User: The target is bacterial V-type ATP synthase subunit F: MPKIAIIADKQTCLPFSGIGIDAVICQTSGETGRVLRKLSEEGYEVIFVSESLAANCLEVIEEISEQKTSLTITIVPDFSREFSRVAEQRLRNLIKKAVGMELPE

The starting nanobody is: QVQLQESGGGLVQAGGSLRLSCTTSGFTVSLFPMSWFRQAPGEEREFVGEISDDGDSTRYADSVKGRFTISRDNAKNTFYLQMNSLKTEDTAVYYCARSLRAFPPPLGEEYYDPWGQGTQVTVSS

Predicted complex (target, then binder):
């Protein structure tokens, strides 16, 4: 399984925390930028970042993407909390498309 | 696949010392703060202390400040709880847990996954 991280809110991260993905909860773009810099040195293939957290750290995302051509940072929509099962499924599908394999349940 | 395992519990007399270990697997340890919790029989689980992802800062519950010290060895995927000046009130099952927040959150248990299975500490008078 490729090395994958998710940076998002608590509700989005929890379903993925135990299945071999590094799910890191952030509340602000500042926190997100700092986590991204740490992740950029850890050999990740793909990092998913929720849109609201990415919005004010795009400079950091662009900088890392230019420096680490083997790493893909993918911005994903903020998912509705009323439909957390649907949001989880959509994120699972995005990850599956990005890495070409099924995620463990 | 993400796992935590506590060890080092046992029986100790009041005033004594004990060191707990938590070994980890299945995740990048340097990304996550790590915490210790404890639960006495019939009580709710309570926060003991937390160490930051890089080990540079710690915080402790008031009931253990000055007596307990948390440390980590990221190269060994291991976290420690050194317990000194033990009291009978410290008798509990001790759990290690990974904080999913990169920065210290409020003490909500919902921010921690996974949890270890626990190790028993019994302090006799």
């Amino acid at each position: 399984m490729p090395k994958i991280a998710i940076i998002a809110d608590k509700q989005t991260c929890l379903p993925f925390s135990g299945i071999g993905i590094d799910a890191v909860i952030c509340q602000t773009s500042g926190e997100t930028g700092r986590v991204l810099r740490k992740l950029s040195e850890e050999g990740y293939e793909v990092i998913f970042v929720s849109e609201s957290l990415a919005a004010n750290c795009l400079e950091v995302i662009e900088e890392i993407s230019e420096q680490k051509t083997s790493l893909t940072i993918t911005i994903v929509p903020d998912f509705s909390r009323e439909f957390s099962r649907v949001a989880e499924q959509r994120l699972r599908n995005l990850i599956k498309k990005a890495v070409g394999m099924e995620l463990p349940e | 696949q993400v796992q935590l395992q506590e060890s080092g519990g046992g029986l100790v007399q009041a005033g004594g010392s004990l060191r707990l270990s938590c070994t980890t697997s299945g995740f990048t340890v340097s990304l996550f703060p790590m915490s210790w919790f404890r639960q006495a029989p019939g009580e709710e689980r309570e926060f003991v202390g937390e160490i930051s992802d890089d080990g540079d800062s710690t915080r402790y519950a008031d009931s253990v400040k000055g007596r307990f010290t948390i440390s980590r060895d990221n190269a060994k995927n291991t976290f420690y709880l050194q317990m000194n000046s033990l009291k009978t009130e410290d008798t509990a099952v001790y759990y290690c847990a990974r904080s999913l927040r990169a920065f210290p959150p409020p003490l909500g248990e919902e921010y921690y996954d996974p949890w270890g299975q626990g190790t028993q500490v019994t302090v006799s008078s």

How does it sit on the target?

Advisor: Every structure and outcome here is a computed prediction, with no experiment to confirm it. Residues are numbered sequentially along each chain, not by an antibody scheme.

The nanobody covers a target strand, Asp22 to Ile25, and the helices and loops around it. In CDR1, Thr28 hydrogen bonds to target Lys3, Asp22 and Tyr44, Leu31 rests against target Asp22, Leu39 and Tyr44, and Phe32 lies along the strand. Asp53 in CDR2 forms a salt bridge with target Lys38, and framework Val2 touches target Gly18.

In CDR3, Leu100, Arg101 and Tyr111 gather around target Ile25, while Phe103 leans on a helix. Binder Arg101 and Glu110 form salt bridges with target Glu31 and Lys10, respectively, and binder Arg98 and Asp113 hydrogen bond to target Ser17.

User: What does the binder mutation L31Y do?

Advisor: L31Y ranks worse than the start. The nanobody adopts a different pose, in which Tyr31 meets target Lys10 and Gln27 instead of leucine's partners, Asp22, Leu39 and Tyr44. The larger ring may not fit the original site.

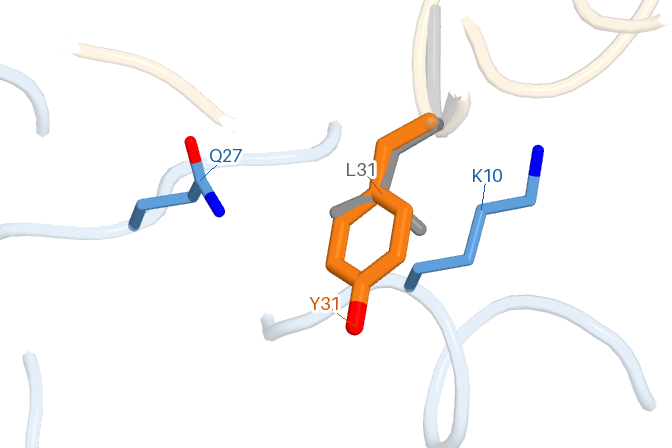
L31Y with target Lys10 and Gln27, the old binder laid onto the new pose, showing the old side chain in gray, the new in orange and target residues in blue. Throughout, dashed lines are the polar contacts of just the one model drawn; the discussion ignores those that don't recur across predictions.

User: What about L100Q, in CDR3?

Advisor: This candidate is expected to be a far weaker binder than the start. Leu100 sits against target Ser17 and Ile25, and its backbone hydrogen bonds to that of Ile25. Glutamine yields no reliable pose, so its contacts are unknown, but a polar amide may be a poor partner for that isoleucine.

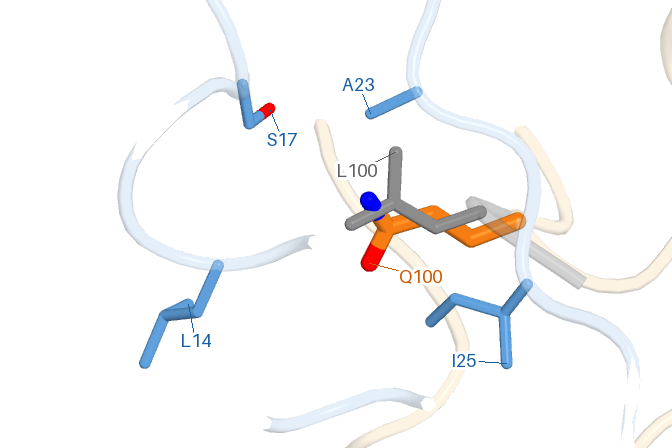
L100Q with target Leu14, Ser17, Ala23 and Ile25.

User: And L100I?

Advisor: L100I also ranks far worse than the start, and the nanobody cannot be placed with confidence. Isoleucine is hydrophobic like leucine but branches closer to the backbone, which suggests that shape matters beside target Ser17 and Ile25.

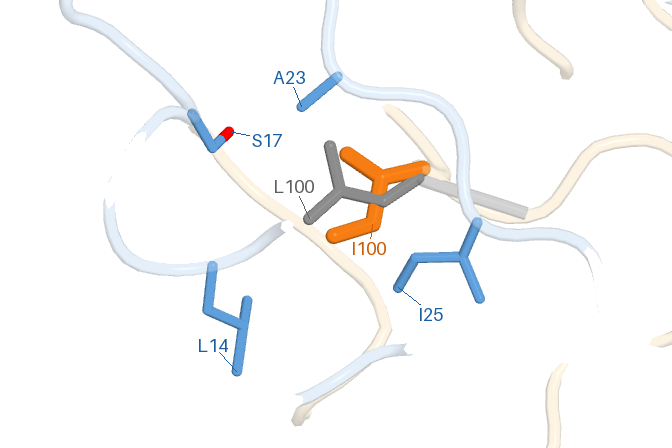
L100I beside target Leu14, Ser17, Ala23 and Ile25.

User: How does Y111W fare?

Advisor: A weaker binder than the start is expected. Tyr111 in CDR3 lies against target Lys10 and Ile25, where a flat ring can cover their hydrocarbon portions. With tryptophan the pose is uncertain, perhaps because the double ring is too bulky there.

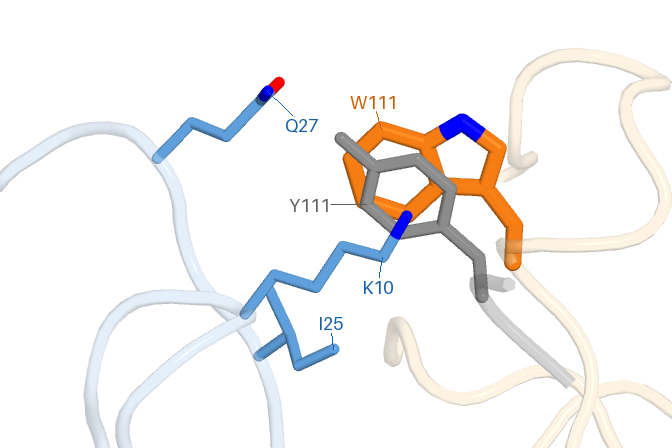
Y111W with target Lys10, Ile25 and Gln27.

User: What happens with F103Y?

Advisor: It ranks about the same, so the start remains the best design so far. Phe103 in CDR3 touches target Glu31 and Arg34, and tyrosine keeps both while also reaching Val35. There seems to be room for the hydroxyl, but the added contact brings no clear benefit.

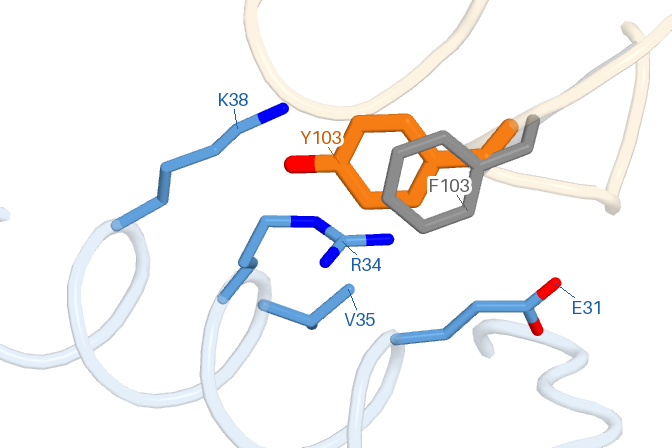
F103Y with target Glu31, Arg34, Val35 and Lys38.

User: How about L100D?

Advisor: L100D ranks far worse than the start. No dependable pose emerges to compare with leucine's fit against target Ser17 and Ile25. Aspartate is shorter and charged, and taking it out of water beside a hydrophobic side chain is probably costly.

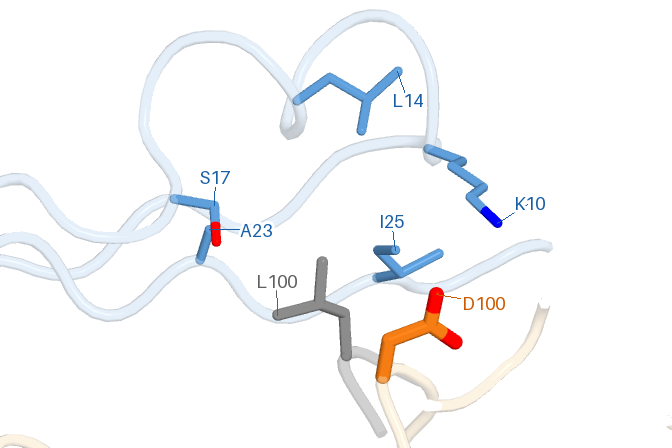
L100D with target Lys10, Leu14, Ser17, Ala23 and Ile25.

User: What does F32V do in CDR1?

Advisor: It is expected to make a much weaker binder than the start. The Phe32 ring spans target Asp22, Ala23 and Val24, whereas valine leaves the pose unresolved. A small branched side chain probably cannot cover the same stretch of strand.

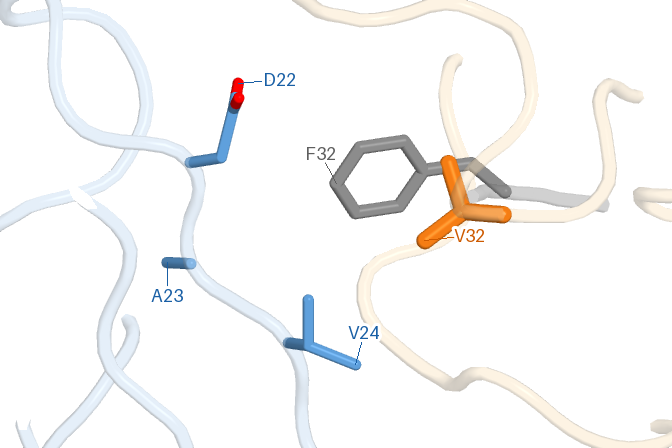
F32V with target Asp22, Ala23 and Val24.

User: And A102P, in CDR3?

Advisor: A102P ranks better than the start and is carried forward. Ala102 only grazes target Val24, Ile25 and Val35, while proline settles against Val24. Binder Arg101 gains a hydrogen bond to the backbone of target Ile25, though binder Phe103 loses contact with target Arg34. Proline restricts the backbone and may hold the loop in a shape that suits the strand.

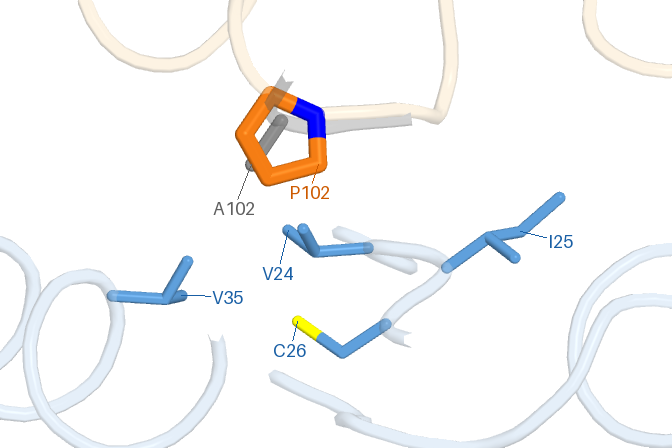
A102P with target Val24, Ile25, Cys26 and Val35.

User: What does F32K do on that background?

Advisor: This candidate ranks far worse than the A102P design. Lysine replaces the ring's broad contact with a hydrogen bond to the backbone of target Ala23. Binder Thr28 also loses its hydrogen bonds to target Asp22, and binder Val2 leaves target Gly18. The ring may therefore help seat its neighbors.

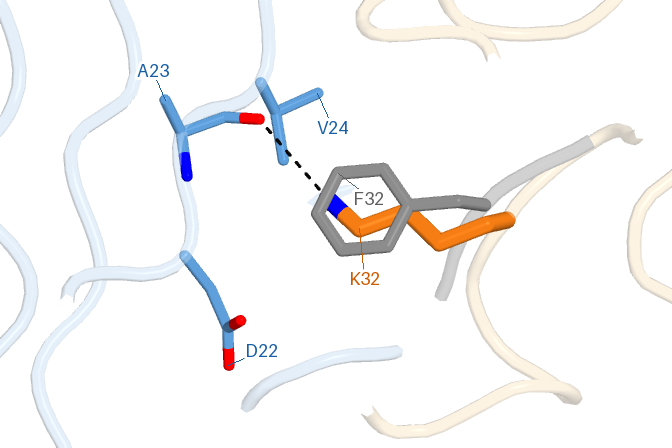
F32K with target Asp22, Ala23 and Val24.

User: How does R101Q compare?

Advisor: R101Q is expected to be a far weaker binder than the best design so far. Arg101 lies along target Ile25 and Gln27, hydrogen bonds to the Ile25 backbone and pairs with Glu31. Glutamine retains only the packing against Ile25, and binder Leu31 loses a contact with target Lys38. Arginine's reach and positive charge both seem useful here.

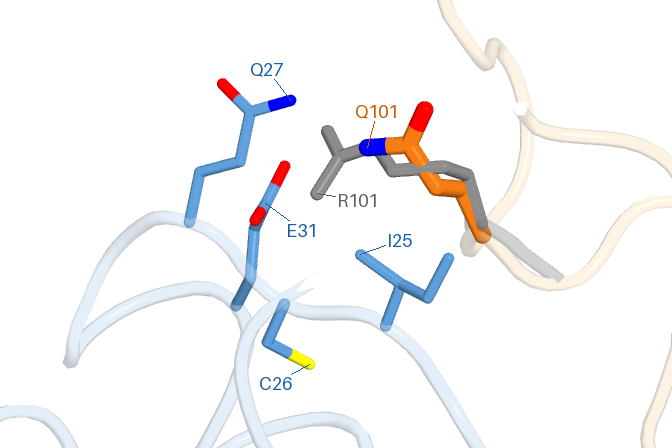
R101Q with target Ile25, Cys26, Gln27 and Glu31.

User: What about L100R?

Advisor: It ranks far worse than the best design so far. Arginine keeps leucine's contacts with target Ile25, touches Ala23 instead of Ser17, and hydrogen bonds to the backbones of Cys13 and Ala23. However, binder Phe32 loses target Ala23, and binder Arg98 loses its bond to target Ser17. The new bonds apparently do not repay the cost of accommodating a long, charged side chain.

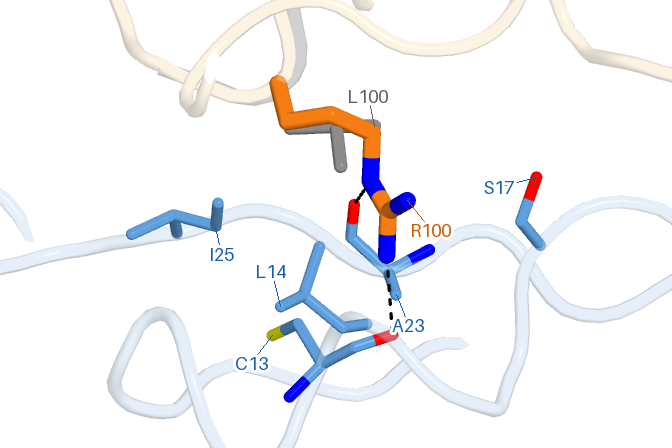
L100R with target Cys13, Leu14, Ser17, Ala23 and Ile25.

User: What comes of L107E?

Advisor: A stronger binder is expected, and L107E joins A102P in the best design so far. Neither leucine nor glutamate at this CDR3 position makes a lasting contact with the target. Elsewhere, binder Ser30 gains a hydrogen bond to target Glu42. The effect may be indirect, and the contacts do not show how it arises.

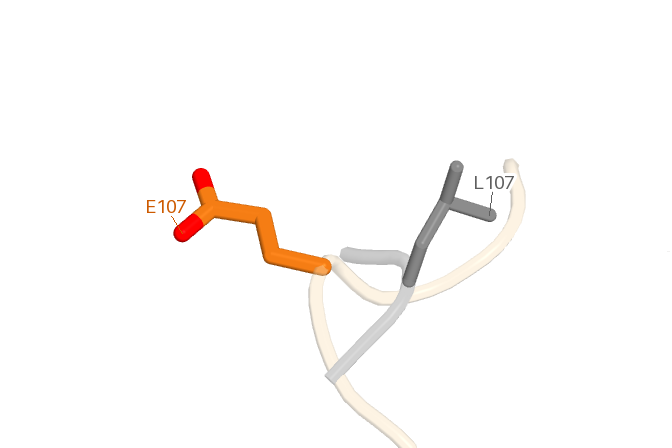
L107E, with no target residue close enough to be drawn.

User: And R101T?

Advisor: Against the design carrying A102P/L107E, R101T ranks far worse. Threonine still touches target Ile25, but the bond to that residue's backbone, the Gln27 contact and the Glu31 salt bridge are gone. As with glutamine, a shorter neutral side chain seems unable to link the strand to the acidic helix residue.

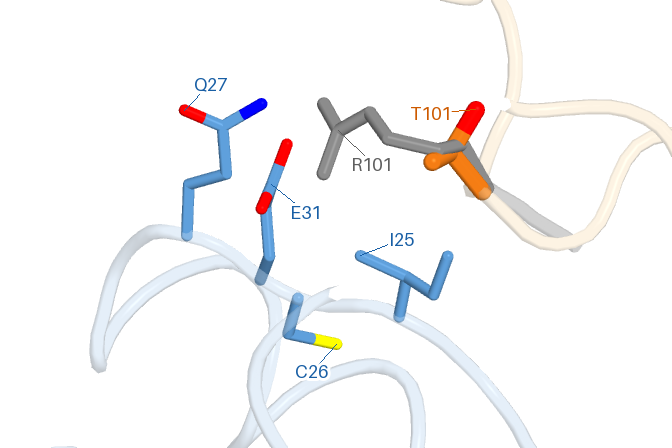
R101T with target Ile25, Cys26, Gln27 and Glu31.

User: How does P102F fare?

Advisor: P102F is expected to be a much weaker binder than the best design so far. Phenylalanine keeps proline's contact with target Val24 and extends to Val35 and Lys38. Yet the hydrogen bonds from binder Ser30 to target Glu42 and from binder Arg101 to the target Ile25 backbone disappear. Extra bulk, or the loss of proline's constraint, may shift the loops.

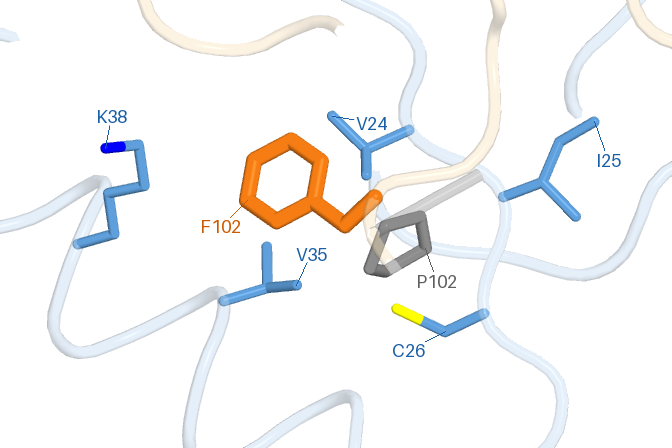
P102F with target Val24, Ile25, Cys26, Val35 and Lys38.

User: What does L100F do?

Advisor: This candidate ranks far worse than the best design so far. It gives no trustworthy pose, so whether the ring can take leucine's place against target Ser17 and Ile25 is unclear. Together with L100I, it suggests that being hydrophobic is not enough at this position.

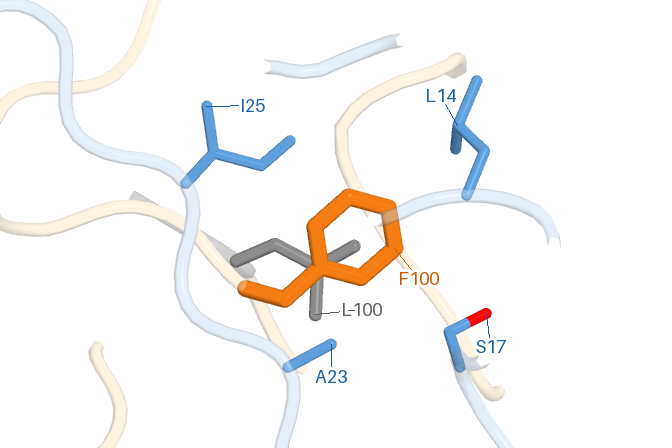
L100F with target Leu14, Ser17, Ala23 and Ile25.

User: What about F32K with L107E now present?

Advisor: F32K again ranks far worse than the best design so far. Here lysine only brushes target Asp22, Ala23 and Val24, which phenylalanine covers. Binder Val2 loses target Gly18, binder Thr28 its backbone hydrogen bond with target Asp22, and binder Ser30 its bond to target Glu42. This again points to the ring supporting the surrounding interface.

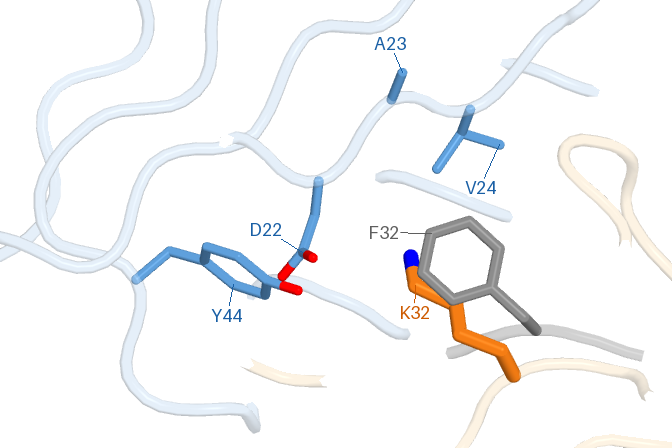
F32K beside target Asp22, Ala23, Val24 and Tyr44.

User: And L31I?

Advisor: L31I ranks better than the best design so far and is kept. Like leucine, isoleucine touches target Asp22 and Leu39, but it trades Tyr44 for Lys38 and Glu42. Considering tyrosine's result too, this site appears to suit a medium aliphatic side chain, with isoleucine's branching perhaps fitting the helix end more closely.

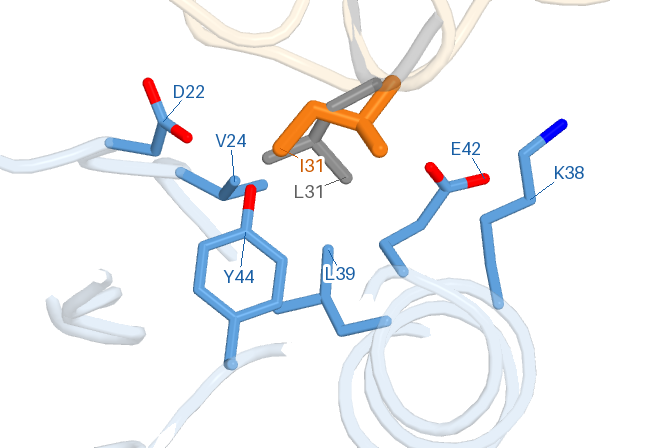
L31I with target Asp22, Val24, Lys38, Leu39, Glu42 and Tyr44.

User: Which design is best overall?

Advisor: The one carrying L31I/A102P/L107E, which ranks far better than the start and has a confidently predicted interface. Its sequence is: QVQLQESGGGLVQAGGSLRLSCTTSGFTVSIFPMSWFRQAPGEEREFVGEISDDGDSTRYADSVKGRFTISRDNAKNTFYLQMNSLKTEDTAVYYCARSLRPFPPPEGEEYYDPWGQGTQVTVSS

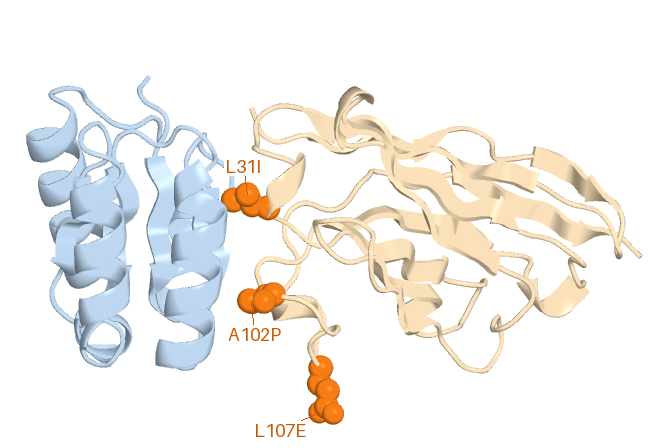
The whole final complex, with the target pale blue, the binder pale orange and the side chains that differ from the start as orange spheres.

User: What does this target want from a binder?

Advisor: The predictions favor close coverage of the target strand from Asp22 to Ile25. On the binder, that means a phenylalanine ring at 32, leucine's particular shape at 100, and arginine at 101 to reach target Glu31. Isoleucine is preferred at 31, proline at 102 and tyrosine over tryptophan at 111. Glutamate is favored over leucine at 107 without steady target contact, while 103 accepts either phenylalanine or tyrosine. Binder Thr28, Ser30, Arg98, Glu110 and Asp113 supply polar contacts, though no mutation tests them.

The predictions disfavor valine or lysine at 32, shorter neutral residues at 101, bulky rings at 31 or 102, and every replacement tried at 100, whether polar, charged or hydrophobic. They also caution against gaining contacts at one position while giving up established ones nearby.